Researcher: The target is a YecA family protein from Methylococcales.

Target sequence: MTYQIINAIVVQSDAELSAGQAHGMATGMLCANEQAQSAQWLTELFQHATPLTDEDRATLMHLFEDTRSLLVSDDFEFDLLLPSDDALLSEQVEALTYWCQGFLLGVGFTHAASDLSREAGEILKDIVEFTKLDTEAEGEEDESDFMEITEYMRSAVLLLRSELNNKGER

Starting minibinder: NEEAESYLLLFEIQAEVIESMSTPKELPQKKRFIEQGLRYFYNYYEELLEQGDFDEDDEELAEIFEDAIEYFEEELEELNQ

Predicted starting complex, target first:
Amino acid sequence: MTYQIINAIVVQSDAELSAGQAHGMATGMLCANEQAQSAQWLTELFQHATPLTDEDRATLMHLFEDTRSLLVSDDFEFDLLLPSDDALLSEQVEALTYWCQGFLLGVGFTHAASDLSREAGEILKDIVEFTKLDTEAEGEEDESDFMEITEYMRSAVLLLRSELNNKGER
Amino acid sequence: NEEAESYLLLFEIQAEVIESMSTPKELPQKKRFIEQGLRYFYNYYEELLEQGDFDEDDEELAEIFEDAIEYFEEELEELNQ
């Protein structure tokens, strides 16, 4: 399952909605609430959009449930849904910024703030900074920064899930 | 007051995300963030008011919630013009 397949489904409904935003939101929802439902996610994504075909809806629900499984797994196989390495760096960075926006929206901050550890708060602040990246990125230095951020995010997602669902640390 | 600091942190995070969304194509997501923040702080403000007696910590929380709600209402008003 690839970024292009998911992006084709979500782009047709809203010019500003992308596969990155959709996957980021799913990931954030599942980090904040292990019991989050794919129907709720689809409602948030397509509030005023044209109805999906049954096939497209099933594809999106499959992505959501795969994401749930990867987040629960202890084998570090979770990854962000982003354009492939063949895409322009600027496209990858833009997708990353939208992924992070979707993630923060999906987290939704539904938990009482007293349940938020200092570490979780610092990670969330870092993710906020990633929504502000310069999308006209190019060159080896920017490529290295992109890779560092995506590597950080893979770990950060798993840590946030643990922090938000452990209901506090002693 | 650690609880107040935690709510202030969440408010700051949400406000920074909203302020980072400066392009027209970001407006739908910006609106979603604003509405989410408004629901969040309104719900906790209502819970605080339902508990009854206020001490100094509760007054600090109420002020934070009121400030956050005002911020999100102003942002939403700007988007709806």
């Amino acid at each position: 399952m690839t970024y292009q397949i998911i992006n084709a489904i979500v782009v047709q409904s809203d010019a500003e909605l992308s596969a990155g935003q959709a996957h980021g939101m799913a990931t954030g929802m599942l980090c904040a609430n292990e019991q989050a439902q794919s129907a709720q996610w689809l409602t948030e994504l397509f509030q005023h959009a044209t109805p999906l075909t049954d096939e497209d809806r099933a594809t999106l629900m499959h992505l959501f449930e795969d994401t749930r499984s990867l987040l629960v797994s202890d084998d570090f196989e979770f990854d962000l849904l982003l354009p492939s390495d063949d895409a322009l760096l600027s496209e990858q960075v833009e997708a990353l910024t939208y992924w992070c926006q979707g993630f923060l929206l999906g987290v939704g901050f539904t938990h009482a703030a007293s349940d938020l550890s200092r570490e979780a708060g610092e990670i969330l602040k870092d993710i906020v900074e990633f929504t502000k990246l310069d999308t006209e990125a190019e060159g080896e230095e920017d490529e290295s920064d992109f890779m560092e951020i995506t590597e950080y995010m893979r770990s950060a997602v798993l840590l946030l899930r643990s922090e938000l669902n452990n209901k506090g640390e002693r | 007051n650690e609880e107040a600091e935690s709510y202030l942190l969440l408010f700051e995070i949400q406000a920074e995300v909203i302020e980072s969304m400066s392009t027209p194509k970001e407006l739908p997501q910006k609106k979603r963030f604003i509405e989410q923040g408004l629901r969040y702080f309104y719900n906790y403000y209502e819970e605080l008011l339902e508990q009854g007696d206020f001490d100094e910590d509760d007054e600090e929380l109420a002020e934070i919630f009121e400030d956050a709600i005002e911020y999100f209402e102003e942002e939403l008003e700007e988007l709806n013009q």

Modeller: Every structure and binding effect discussed here is computed rather than measured.

Researcher: If the binder carries Glu16Asp+Tyr40Thr, does binding get stronger?

Modeller: No, predicted binding stays about the same, so the starting design remains the parent, the best so far. Binder Asp16 keeps the salt bridge to target Lys132. Thr40 gives up tyrosine's contacts around target Phe109 and His111, suggesting that the ring is dispensable.

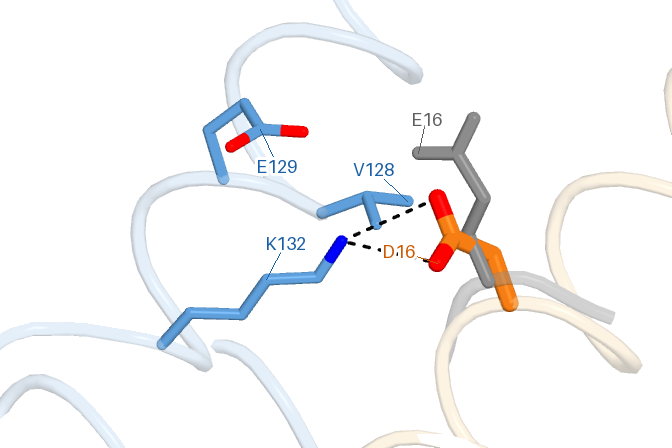
Glu16Asp beside target Val128, Glu129 and Lys132, with the old side chain gray, the new one orange and target residues blue. Throughout, dashed lines are the polar contacts of just the one model drawn; a bond that most other predictions lack is treated as absent in the text.

Researcher: Is the Ser6Phe+Tyr7Met candidate a stronger binder than the parent?

Modeller: No, it is predicted to be far weaker. Both original residues rest against target Ala113. Phe6 instead meets target Ser114 and Leu116, while Met7 finds no steady partner. This target loop may suit a small residue at binder position 6, though either change could be responsible.

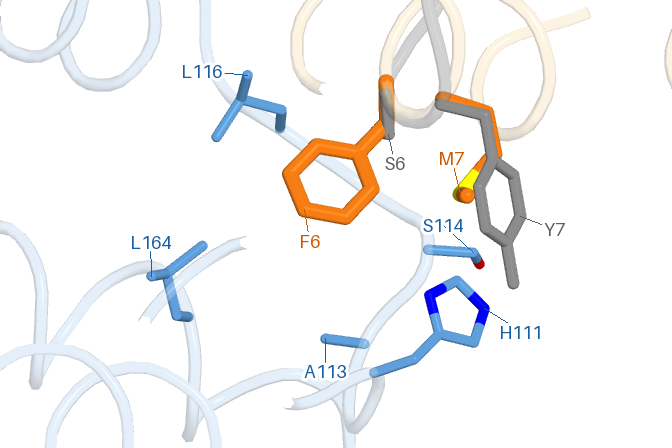
Ser6Phe+Tyr7Met near target Ala113, Ser114 and Leu116, with the old binder laid onto the new pose.

Researcher: In what direction, if any, does Pro28Gly+Gln29Asn+Glu35Lys move binding?

Modeller: Upward in the prediction, making this the new parent. Where Gln29 only grazes the target, Asn29 hydrogen-bonds to its Gln21 and Gln101. Binder Gly28 makes little contact and Lys35 none that persists. The shorter amide may fit this polar patch better, but its effect is not isolated.

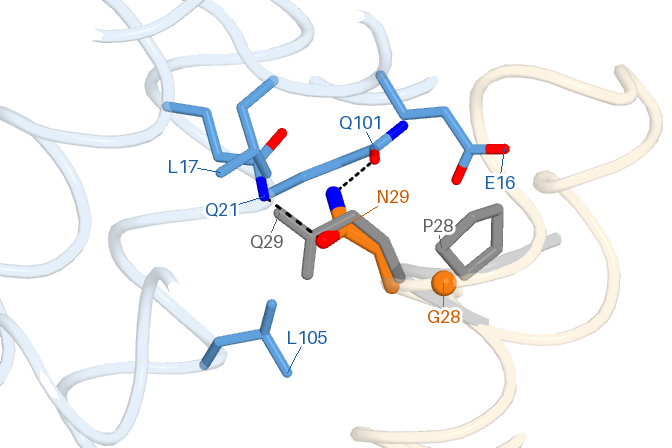
Gln29Asn and Pro28Gly near target Glu16, Gln21 and Gln101.

Researcher: With Phe33Met+Gly37Leu added, does binding get stronger?

Modeller: Yes, modelled binding strengthens, and both changes carry forward. Phe33 lies against target Leu104 and Leu105, whereas Met33 reaches Met25, Leu105 and Phe109. Leu37 also meets target Phe109, where glycine has no steady contact. Together they plausibly cover this hydrophobic surface better, although the binder's pose shifts too.

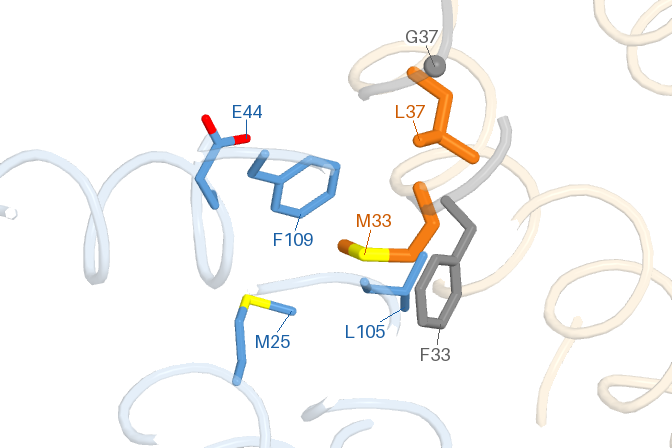
Phe33Met+Gly37Leu near target Met25, Leu105 and Phe109, with the old binder laid onto the new pose.

Researcher: Is Glu16Tyr+Lys25Ile stronger than this parent?

Modeller: No, it is computed to be much weaker. Tyr16 trades the salt bridge with target Lys132 for a hydrogen bond, and Ile25 loses the salt bridge to target Glu94. Removing complementary charges is a likely cause, with each change's share unknown.

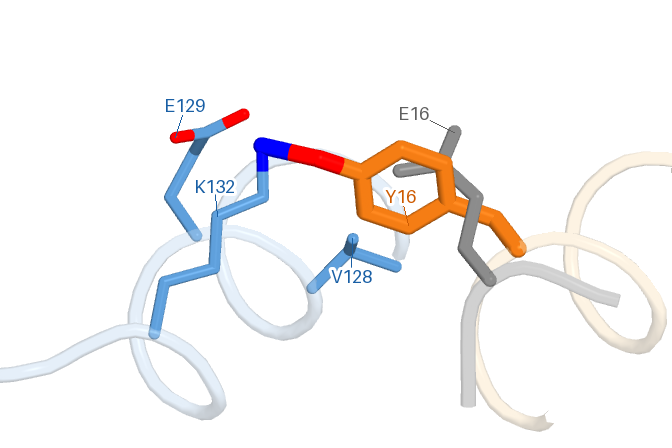
Glu16Tyr beside target Val128, Glu129 and Lys132.

Researcher: Which way, if any, does Leu10Met+Leu37Val move binding?

Modeller: Predicted binding stays put, and so does the parent. Met10 keeps leucine's contact with target Gly108 but loses His111. The shorter Val37 only brushes target Phe109, which Leu37 rests against. Both positions seem to tolerate some hydrophobic substitution.

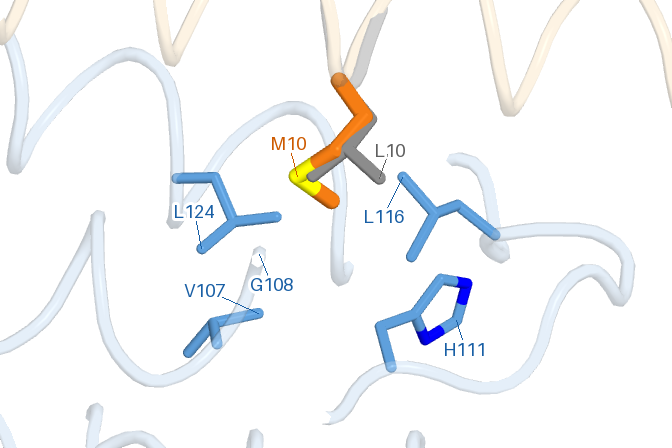
Leu10Met near target Gly108, His111 and Leu116.

Researcher: If the binder carries Tyr40Met, does binding strengthen?

Modeller: Yes, it is predicted to, and this becomes the parent. In the shifted pose, Tyr40 hydrogen-bonds to target Gln40, Glu44 and the Phe109 backbone, while Met40 merely skims Gly108 and Phe109. Those contacts do not explain the gain. A flexible side chain may let the binder settle differently, since its backbone gains hydrogen bonds from Ser20 to target Gln101 and Leu27 to target Glu16, while losing the one from Asn29.

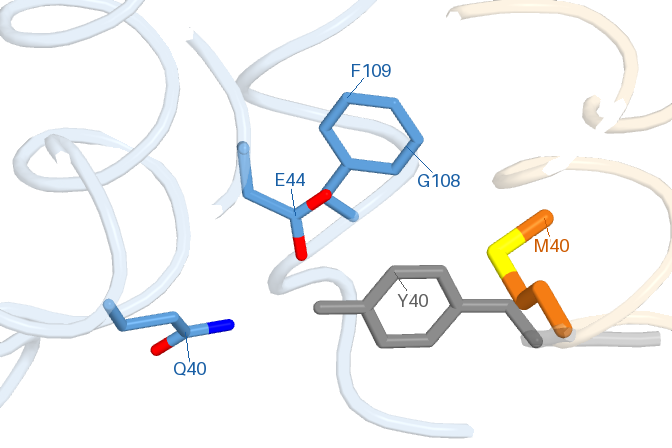
Tyr40Met near target Gln40, Glu44, Gly108 and Phe109.

Researcher: Is the Glu2Ser candidate stronger than the parent?

Modeller: No, it is modelled as equivalent and is not kept. Serine removes a negative charge near target Asp115, but that repulsion apparently costs little at the end of the binder's helix.

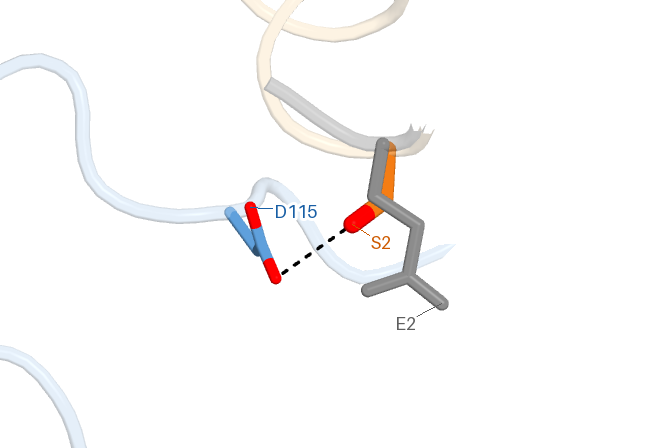
Glu2Ser beside target Asp115.

Researcher: In what direction, if any, does Glu16Trp+Gln36Lys move binding?

Modeller: Downward, by prediction. Trp16 lies against target Val128 and Lys132 but cannot keep the salt bridge. Lys36 gains a salt bridge to target Glu44 while losing glutamine's hydrogen bond to target Gln47. Losing the binder's acid at 16 again accompanies a decline, though again alongside another change.

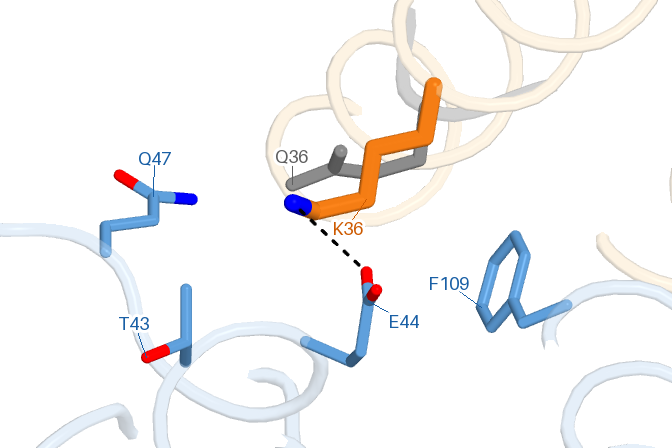
Gln36Lys near target Glu44, Gln47 and Phe109.

Researcher: Would Gln14Ile+Ser20Tyr make binding stronger?

Modeller: No, it is expected to weaken instead. Ile14 loses the hydrogen bond to target Leu104's backbone. Tyr20 leaves serine's partner, target Gln101, for Lys132, and binder Val17 loses contact with target Gln101, Leu104 and Leu105. The pair seems to loosen the binder's first helix from this patch.

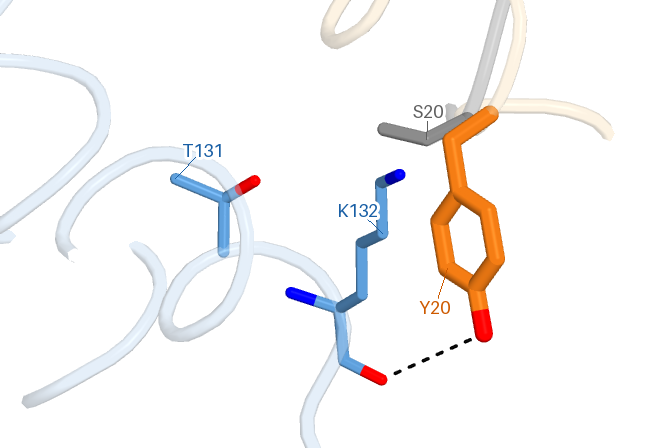
Ser20Tyr near target Thr131 and Lys132, with the old binder laid onto the new pose.

Researcher: Is Asn29His+Arg32Lys a stronger binder than the parent?

Modeller: Yes, it is predicted to be stronger and becomes the parent. His29 gives up target Gln21 but hydrogen-bonds to target Glu16 and Gln101 and leans on Tyr98. Lys32 exchanges arginine's contacts at target Ala15 for a salt bridge to Asp14, contact with Glu16 and Leu17, and a hydrogen bond to the Phe46 backbone. Together they appear to suit this acidic loop and its surroundings better.

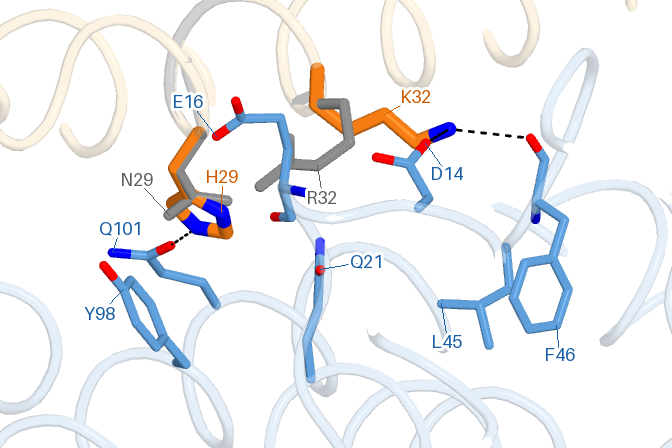
Asn29His+Arg32Lys near target Asp14, Glu16, Phe46, Tyr98 and Gln101, with the old binder laid onto the new pose.

Researcher: Which way, if any, does Leu10Ala+Gly28Leu+Leu37Pro move binding?

Modeller: Sharply downward in the model, with a shifted pose. Ala10 meets target Gly108 and Phe109 instead of His111, Leu28 has no steady partner, and Pro37 only grazes target Leu105, which leucine sits against. Proline lacks the backbone hydrogen needed within a helix, so it may disrupt a site where valine is tolerated. The other changes could contribute.

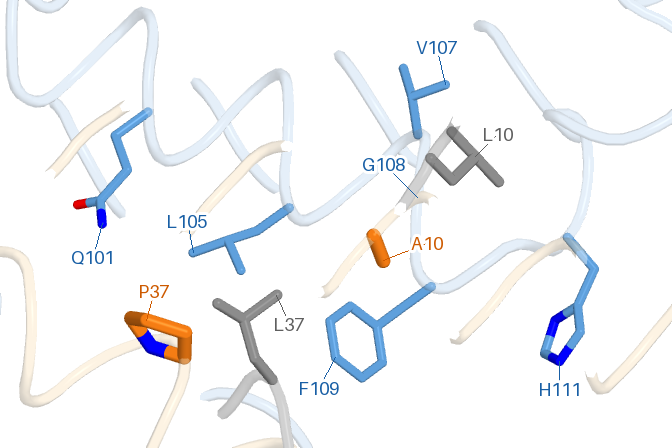
Leu10Ala and Leu37Pro near target Leu105, Gly108, Phe109 and His111.

Researcher: If the binder carries Ile13Pro+His29Asn+Lys35Glu, does binding get stronger?

Modeller: No, predicted binding weakens greatly. Pro13 retains isoleucine's contact with target Val128 but probably strains the binder's first helix. Asn29 keeps target Gln101 while losing Glu16 and Tyr98, and binder position 35 stays peripheral. Earlier parents accommodate Asn29 and Glu35, so proline is the main suspect, though unproven.

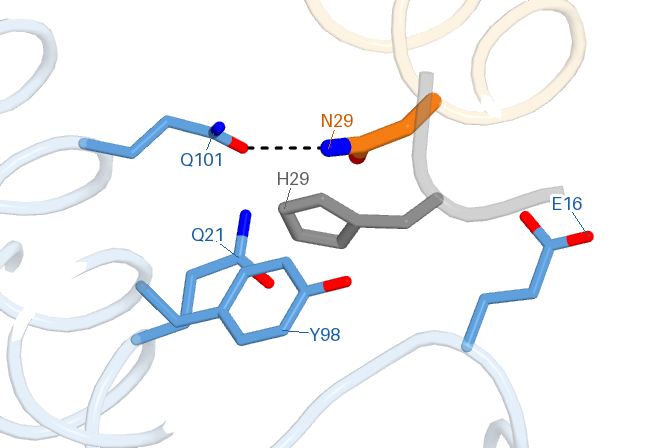
His29Asn near target Glu16, Gln21, Tyr98 and Gln101.

Researcher: Is Leu9Ser+Gln14His+Val17Arg stronger than the parent?

Modeller: No, it is computed to be far weaker. Ser9 scarcely reaches leucine's partner, target Leu116. His14 still touches target Leu104 but loses the backbone hydrogen bond. Arg17 gains hydrogen bonds to target Gln101 and Thr131 but loses Val128. The new polar contacts apparently cannot repay these losses.

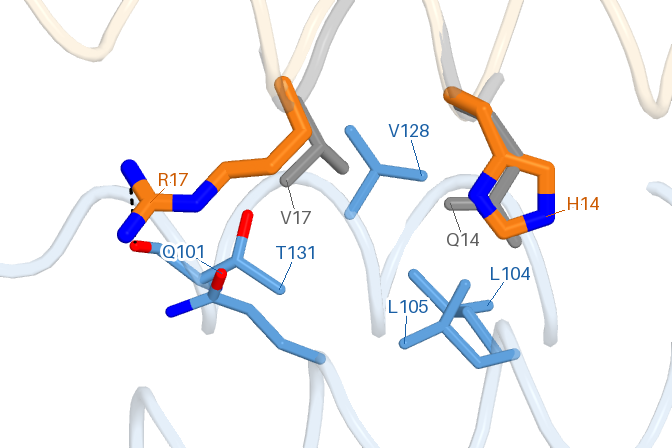
Val17Arg and Gln14His near target Gln101, Leu104, Val128 and Thr131.

Researcher: In what direction, if any, does Glu3Lys move binding?

Modeller: Downward, according to the prediction. Glu3 touches target Ala113, whereas Lys3 touches Ser114, and binder Glu2 loses contact with target Asp115. The contacts offer no clear explanation. An acid near a helix's beginning generally stabilizes it, which may matter here.

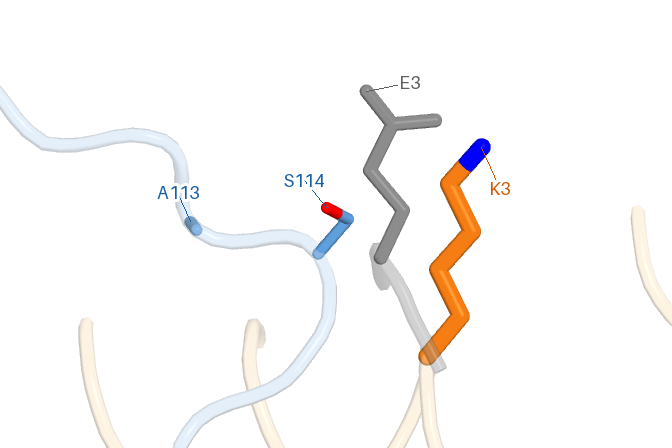
Glu3Lys beside target Ala113 and Ser114.

Researcher: Which design is best overall?

Modeller: The parent that emerges from Asn29His+Arg32Lys. Relative to the start, it carries Pro28Gly+Gln29His+Arg32Lys+Phe33Met+Glu35Lys+Gly37Leu+Tyr40Met, all in the second helix. It is predicted to bind far better, with a confidently modelled interface.

Final sequence: NEEAESYLLLFEIQAEVIESMSTPKELGHKKKMIKQLLRMFYNYYEELLEQGDFDEDDEELAEIFEDAIEYFEEELEELNQ

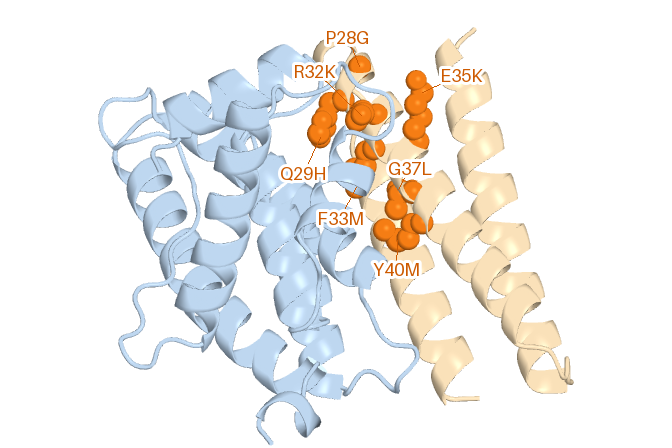
The final complex, with the target pale blue, the binder pale orange and side chains that differ from the start as orange spheres.

Researcher: What does this target want from a binder?

Modeller: On the binder's second helix, the predictions favor nonaromatic hydrophobic residues at 33, 37 and 40, covering target Leu105 and nearby Phe109. Beside them, they favor His29 reaching target Glu16, Tyr98 and Gln101, together with Lys32 pairing with target Asp14.

On the first helix, they favor keeping hydrophobic Leu9, Ile13 and Val17 against target Leu116 and Val128, an acid at 16 for target Lys132, and Gln14 for target Leu104's backbone. Small residues seem to suit binder positions 6 and 20.

They disfavor proline at 13 or 37, aromatics at 6, 16 or 20, and lysine at 3. Only the effects of Tyr40Met, Glu2Ser and Glu3Lys are isolated, so the other preferences are inferred from changes made together.